A phenylalanine projects from a helix at the binding site, with a pair of arginines farther along that helix and loops bearing glycine, serine and tryptophan nearby. It belongs to the target, the CheB-type methylesterase domain of protein-glutamate methylesterase/protein-glutamine glutaminase 2 from Rhodopseudomonas palustris.

Target sequence: PAPGLVLIGTSTGGPAALNILLPQLPADFPWPVLIAQHLPATFTGAFAKRLDRECALNVVEVDVPRQLEPGTVYIGRGDADVIVAPRPSGLIALSVPARRDYPWHPSVERMVDSALEHYDGKRLLGVLMTGMGDDGATAMTRLQALGGRTIAEAESTAVVWGMPGELVRQGGATLVLPVEEIAAAVIEWGNAD

Starting minibinder, 63 residues: MSKEIEAFLKKYLGDFGETPKTEEGIIMQAASVAVFLIQNPNSSEETKEDAEKFLEKLAEKLQ

This is the structural model for those sequences.
Amino acid sequence: PAPGLVLIGTSTGGPAALNILLPQLPADFPWPVLIAQHLPATFTGAFAKRLDRECALNVVEVDVPRQLEPGTVYIGRGDADVIVAPRPSGLIALSVPARRDYPWHPSVERMVDSALEHYDGKRLLGVLMTGMGDDGATAMTRLQALGGRTIAEAESTAVVWGMPGELVRQGGATLVLPVEEIAAAVIEWGNAD
Amino acid sequence: MSKEIEAFLKKYLGDFGETPKTEEGIIMQAASVAVFLIQNPNSSEETKEDAEKFLEKLAEKLQ
């Protein structure tokens, strides 16, 4: 079957959380991973390069349009929004000008909504981790309602239990897990079906 | 630079569990905190200015 997509949103405290989660994903993990981390553009390239050194998967910034393929983690560029878009070659990740009606960039909400336009919801796995506010919670709740699965980082490990806490409050979290346990669930679900 | 960044993190997050082990990791974590402080409506003007200045220092380190 065609690979699905893992969608991860983070903000305050996210870099450390991702450095715990992403290195645990094996080189043969079957789904591409797309990430919106709230950071400015001057940081997102270096951030991807650092993660690339720590991970079995390739990690790249979406500084140009990029085909969504297994084996790679895609980091949305700061000061922009990252979206999933169709091309004749297949689905890509693309950085687009930030929409001002979203308060945080890259917007997790926008990223997840764009994926829902092009994937069967059952092929999507959402992860919402540490961060202030509620970015991504509504779109991730909708992802779950459409047959996808979601993980909220547990309050016990989140630097700021805002974004994942809001996902829980909306009833959109399939699992609530401490950051150290998230990768195992992602691996299990990516390898299922 | 590492000591200054650790002081910034302690000031605004307190004593949290796991801290990144590399200078680049600490820089990225601090950047995520600075973004929060700048954009938080409850931050004082002094706090926002402190965070903006620190974010600039962090960005220079990446250059």

All structures and effects on binding described here were computed, and none was tested by experiment.

At the start, the binder's second helix lay across the site. Its Met28 and Ala31, together with Leu55, Leu58, Ala59 and Leu62 from the third helix, surrounded the target's phenylalanine, Phe43. Each mutant was made from the best binder so far, called the reference, and compared with it.

## Mutant 1: M28F/Q29Y

M28F/Q29Y, in the second helix, outperformed the starting design in silico by a wide margin. Phe28 kept the methionine's contacts with target Pro15, Phe43, Ala46 and Phe47 and also reached Arg50. Tyr29 gave up the glutamine's hydrogen bond to the backbone of target Ala16, packing instead against Ala16 and Val159 as well as Gly13. Elsewhere, binder Glu24 gained a salt bridge to target Arg50, and binder Val35 met target His38 and Leu39.

The rings probably covered more nonpolar surface, though neither substitution was tested alone. Both were carried forward.

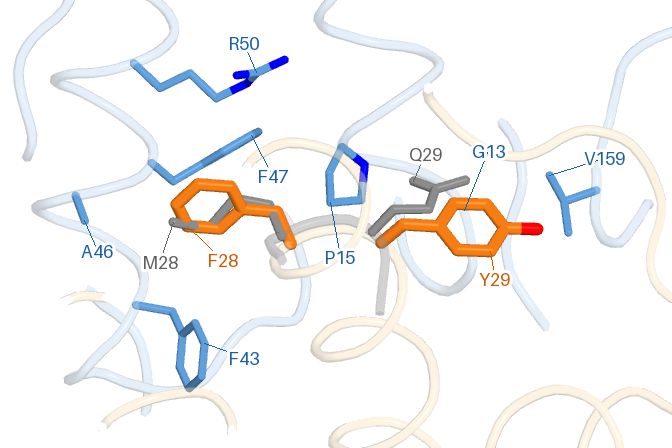
M28F/Q29Y, with old side chains in gray, new ones in orange, and target Gly13, Pro15, Phe43, Ala46, Phe47, Arg50 and Val159 in blue. In every panel, a dashed line is a polar contact in that particular model; the description keeps to bonds found in a majority of the models.

## Mutant 2: S2A

S2A left predicted binding unchanged and was not kept. Neither serine nor alanine made a lasting contact with the target from this loop at the binder's N-terminus.

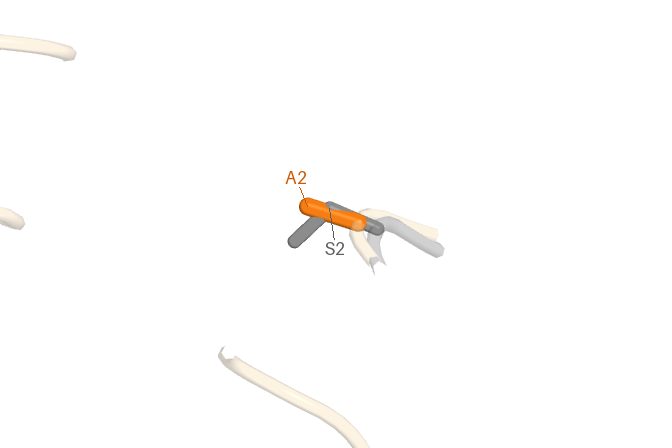
S2A, with no target residue near enough to draw.

## Mutant 3: F36N

With F36N, predicted binding improved, and this mutant became the reference. The phenylalanine, late in the second helix, had rested against target Trp104 and Met132. Asparagine kept Trp104, lost Met132 and formed a hydrogen bond to target Ser11. Binder Leu13 gained contact with target Val159, while binder Pro41 left Trp104. A smaller side chain may have suited these partly polar loops better than a rigid ring.

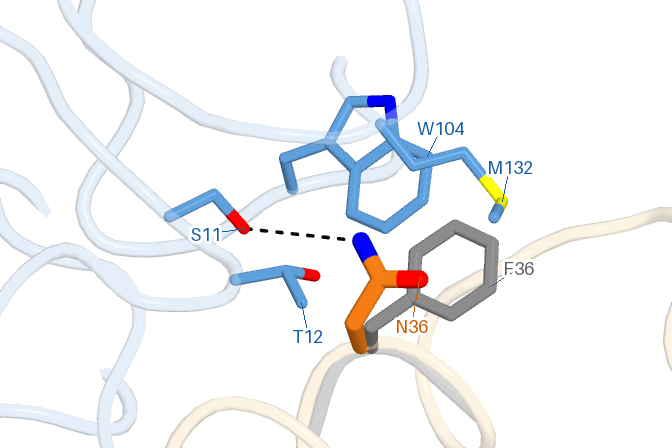
F36N beside target Ser11, Thr12, Trp104 and Met132.

## Mutant 4: L58V

L58V was predicted to be neutral, so leucine stayed. The shorter valine still reached target Phe43 from the third helix, apparently supplying enough hydrophobic contact.

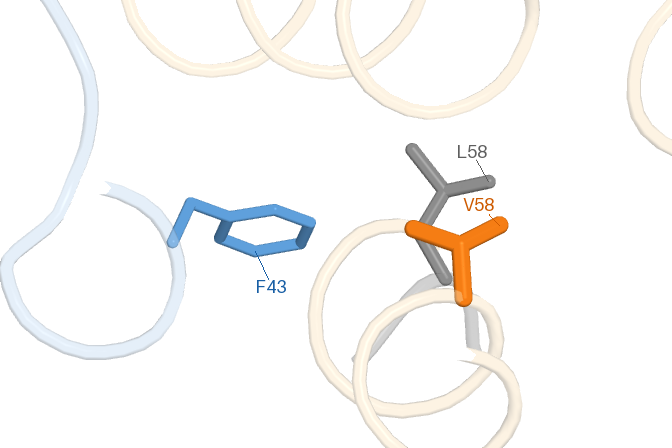
L58V next to target Phe43.

## Mutant 5: G25D/L62Y

Together, G25D/L62Y made no appreciable difference in silico, and neither was retained. In the second helix, Gly25 had only grazed target Arg50, whereas aspartate formed a salt bridge with it. In the third, Leu62 had packed against target Phe43 and Ala46, whereas tyrosine merely brushed Ala46. Among other shifts, binder Thr22 lost its hydrogen bond to Arg50. Gains and losses may have cancelled, or both may have been small.

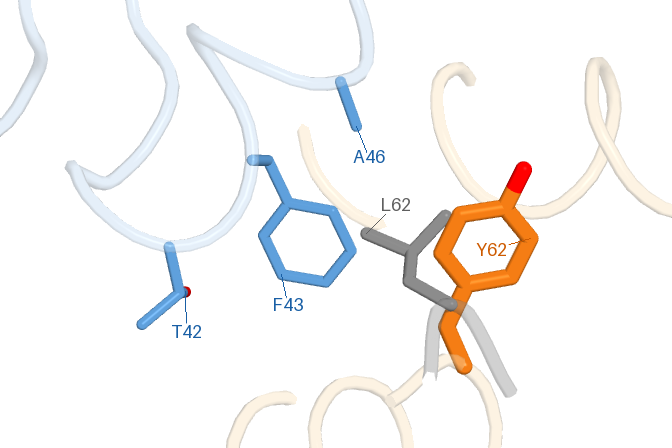
L62Y with target Thr42, Phe43 and Ala46.

## Mutant 6: S32T

S32T reduced predicted binding and was discarded. Ser32, midway along the second helix, had hydrogen-bonded to the backbone of target Gly13 and touched Pro15. Threonine lost that bond while contacting target Ser11, Pro15 and Leu39, and binder Leu13, Pro20 and Thr22 lost contacts too. Its extra methyl group probably crowded a spot where the helix ran close to the target backbone.

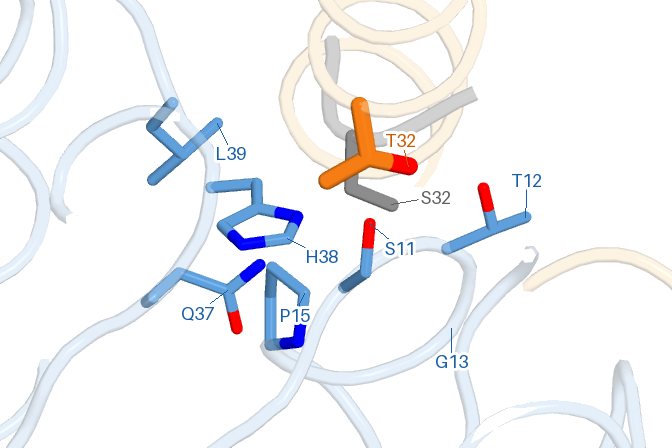
S32T among target Ser11, Thr12, Gly13, Pro15, Gln37, His38 and Leu39.

## Mutant 7: V35T

V35T was expected to help slightly and joined the reference. Threonine, similar in shape to valine, lay against the same target residues, His38, Leu39 and Pro40. A hydroxyl might suit the polar backbone of that loop, but the contacts did not explain the gain.

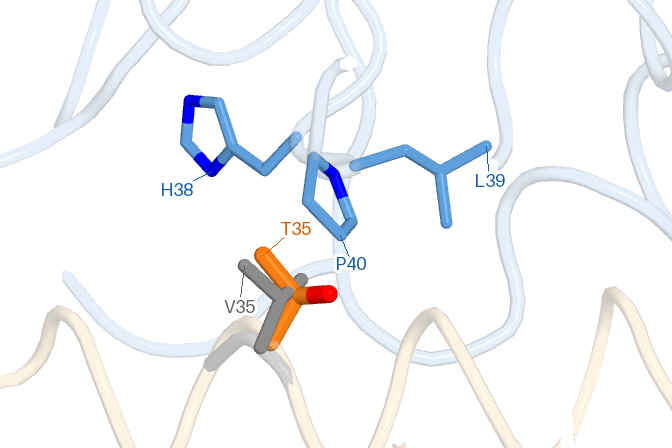
V35T against target His38, Leu39 and Pro40.

## Mutant 8: N40W

N40W performed on a par with the reference in silico and was set aside. Asn40, in the loop after the binder's second helix, had touched target Trp104. Tryptophan added target Met132 and Gly133, while binder Leu13 lost Val159. Covering more surface at this edge brought no evident advantage.

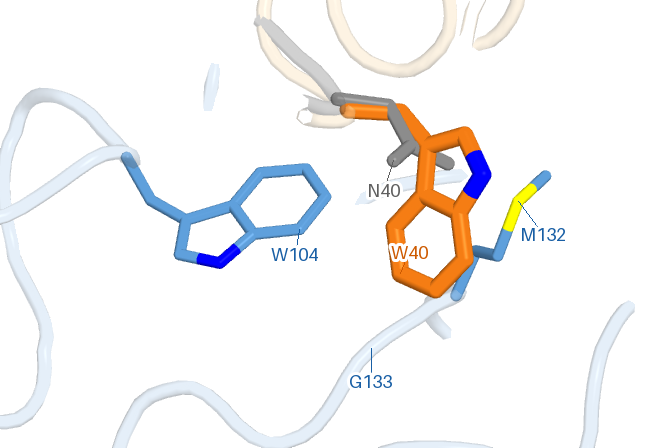
N40W near target Trp104, Met132 and Gly133.

## Mutant 9: T35N

Predicted binding was unchanged by T35N, and threonine remained. Asparagine hydrogen-bonded to the backbone of target His38 and still contacted Leu39 and Pro40, but neighbouring binder Asn36 lost its bond to target Ser11. One polar interaction may simply have replaced another.

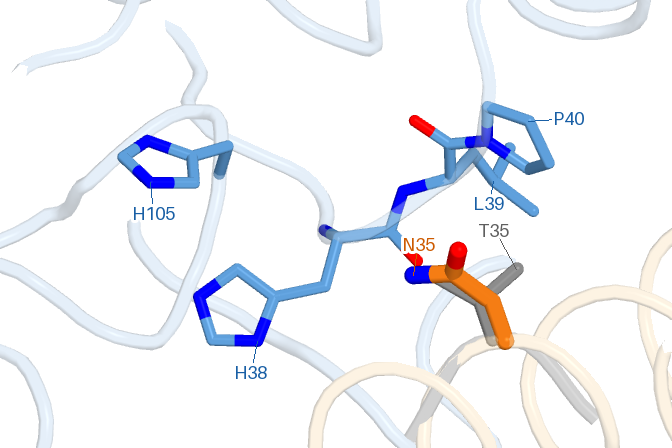
T35N with target His38, Leu39, Pro40 and His105.

## Mutant 10: S32A

S32A was expected neither to help nor to hurt, and was not adopted. Alanine kept the contact with target Pro15 but had no hydroxyl to offer Gly13. Since that hydrogen bond proved dispensable in the model, added bulk became the likelier explanation for the threonine result.

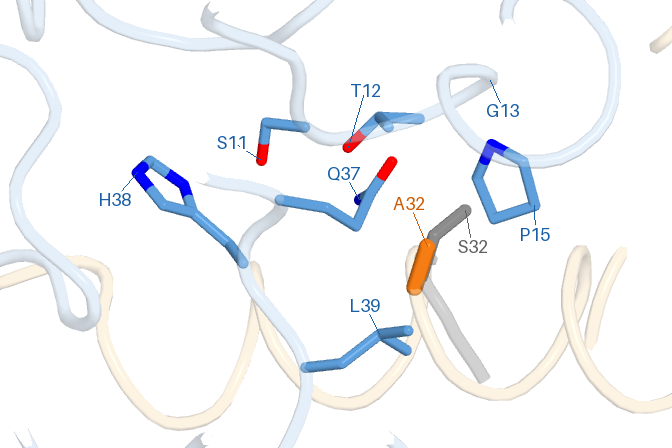
S32A amid target residues including Ser11, Gly13, Pro15 and Leu39.

## Mutant 11: E24D

The prediction for E24D was neutral, leaving glutamate in place. Although shorter, aspartate preserved the salt bridges from the start of the second helix to target Arg50 and Arg53, whose flexible side chains could presumably adjust.

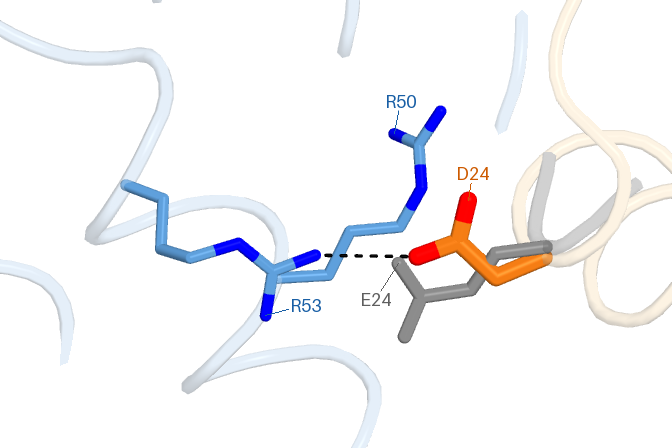
E24D facing target Arg50 and Arg53.

## Mutant 12: N36L

N36L matched the reference in silico and was not kept. Leucine could not hydrogen-bond to target Ser11, but it packed against Thr12, Trp104 and Met132. With polar and nonpolar residues of similar size faring alike, the earlier gain from F36N may have owed more to removing the ring than to making the bond.

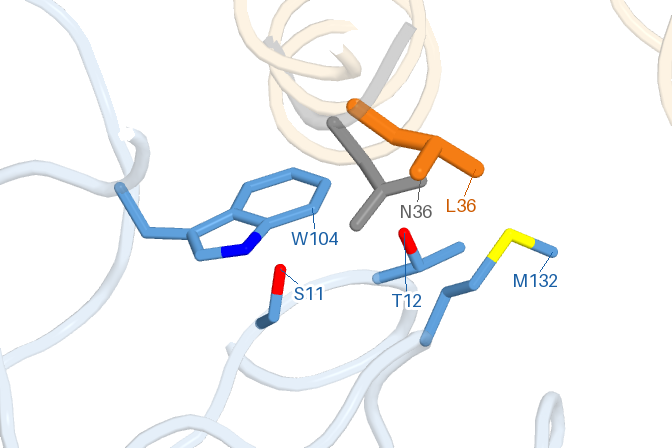
N36L beside target Ser11, Thr12, Trp104 and Met132.

## Mutant 13: S32L

S32L was predicted to be strongly deleterious and was rejected. The binder could no longer be placed reliably on the target, so there were no new contacts to interpret. Leucine probably could not fit where serine had nestled against target Gly13 and Pro15, consistent with the trend from alanine and threonine.

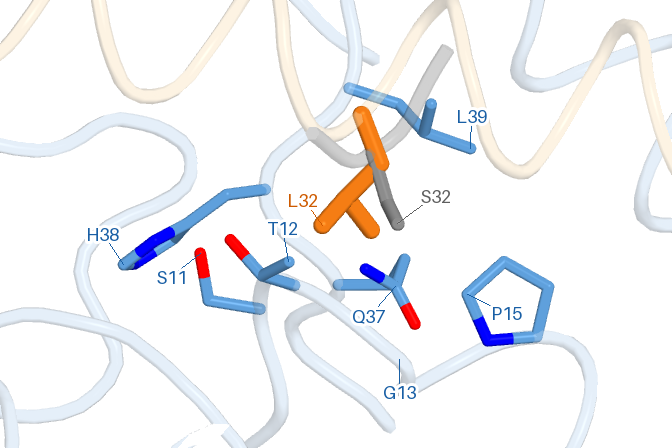
S32L with target Ser11, Thr12, Gly13, Pro15, Gln37, His38 and Leu39.

## Mutant 14: F28Y

After F28Y, predicted binding stayed about the same, and phenylalanine was retained. Tyrosine preserved the ring's contacts and added a hydrogen bond to the backbone of target Ala46. Such a bond can yield little, because both partners must give up interactions with water to form it.

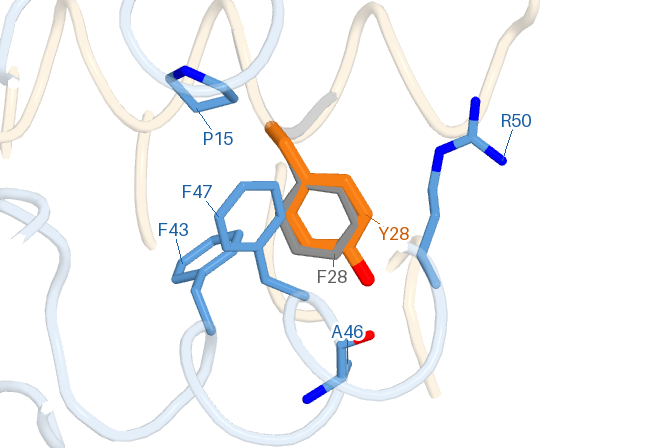
F28Y against target Pro15, Phe43, Ala46, Phe47 and Arg50.

## Mutant 15: N40A

N40A was also predicted to be neutral and went no further. Alanine still touched target Trp104, as asparagine had. This binder loop position thus seemed indifferent to size, from alanine up to tryptophan.

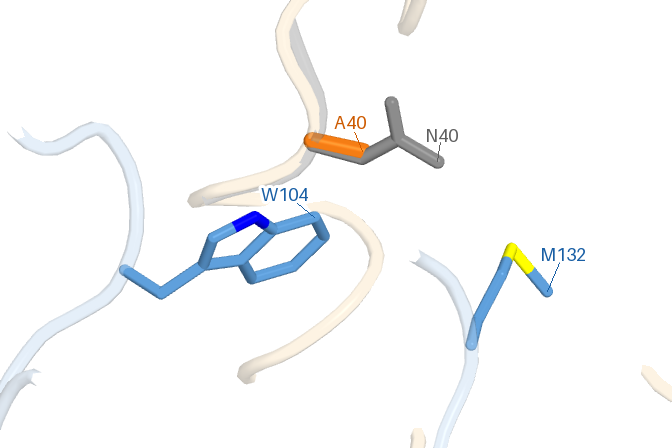
N40A near target Trp104 and Met132.

## Mutant 16: E24Y

E24Y neither outperformed nor underperformed in silico, so the reference stood. Tyrosine lay against target Arg50 but forfeited the salt bridges to Arg50 and Arg53, and binder Thr22 lost its hydrogen bond to Arg50. Binder Leu62 gained contact with target Ala46. The charge pairs may have contributed little, or packing may have compensated for them.

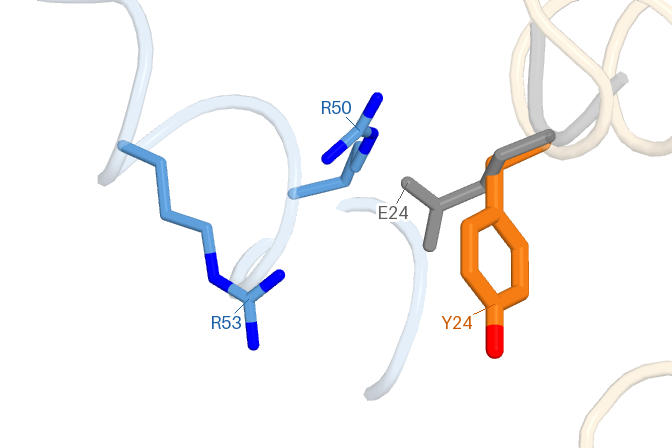
E24Y facing target Arg50 and Arg53.

## Mutant 17: F28S/S32A

F28S/S32A left predicted binding essentially unchanged and was not carried forward. Ser28 kept target Pro15 and Phe47 but lost Phe43, Ala46 and Arg50, and Ala32 again lacked the bond to Gly13. Binder Thr22 and Glu24 also let go of Arg50. Meanwhile, binder Ile27 reached target Phe43, and binder Asn36 bonded to the backbone of target Thr12, perhaps in compensation.

That the ring at position 28 could be spared hinted that Tyr29 mattered more in the first mutant, although no variant isolated it.

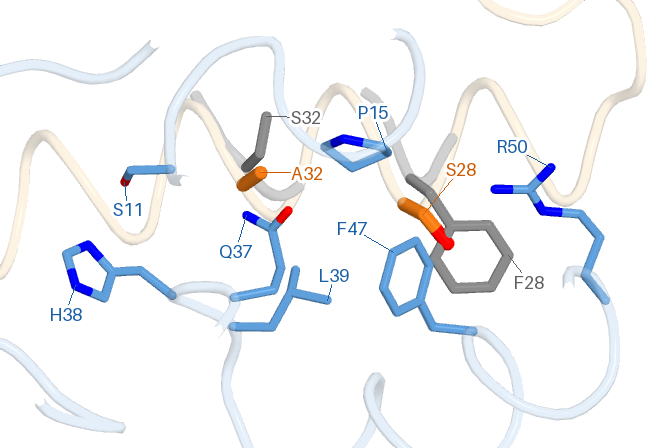
F28S/S32A among target Ser11, Pro15, Gln37, His38, Leu39, Phe47 and Arg50.

## Mutant 18: A31L

A31L underperformed the reference in silico and was dropped. Leucine touched target Phe43 from the second helix, as alanine had, but binder Phe28, Leu55 and Leu58 all lost contact with that ring. The small alanine had probably left the room that Phe43 needed to settle between the binder's helices.

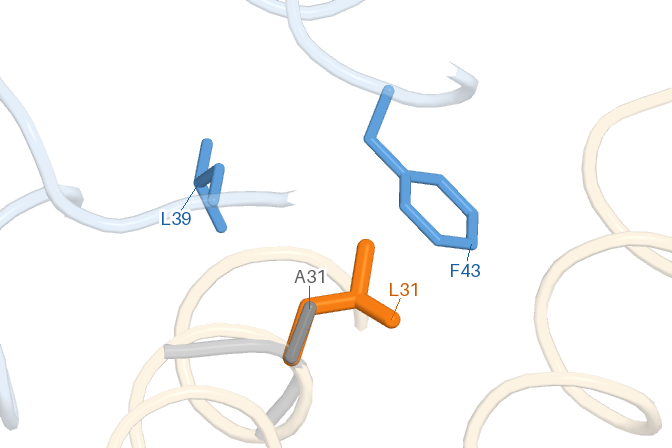
A31L next to target Leu39 and Phe43.

## The final design

The best design overall was mutant 7, carrying M28F/Q29Y/V35T/F36N. It far outperformed the start in silico, and its interface was modelled with confidence.

Final sequence: MSKEIEAFLKKYLGDFGETPKTEEGIIFYAASVATNLIQNPNSSEETKEDAEKFLEKLAEKLQ

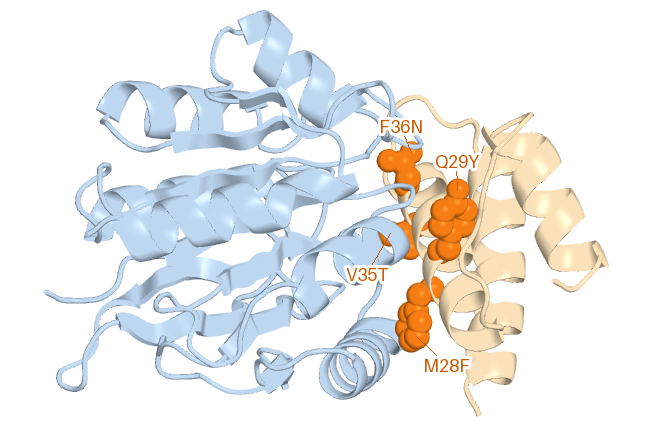
The final complex, with the target in pale blue, the binder in pale orange and side chains that differ from the start as orange spheres.

## What this target wants from a binder

The predictions favored a hydrophobic cradle for target Phe43, formed by binder positions 28, 55, 58, 59 and 62 around a small Ala31. They also favored the aromatic pair at 28 and 29, with Tyr29 covering target Gly13, Ala16 and Val159, although position 28 tolerated tyrosine and, alongside S32A, serine.

Along the target's loops, the models preferred serine or alanine at binder position 32, threonine or asparagine at 35 by a slight margin, and a medium-sized asparagine or leucine over phenylalanine at 36. Binder positions 24 and 40 were permissive, and an extra hydrogen bond or salt bridge was no guarantee of better predicted binding. The main thing to avoid was added bulk at binder positions 31 and 32, where the second helix appeared to have little room to spare.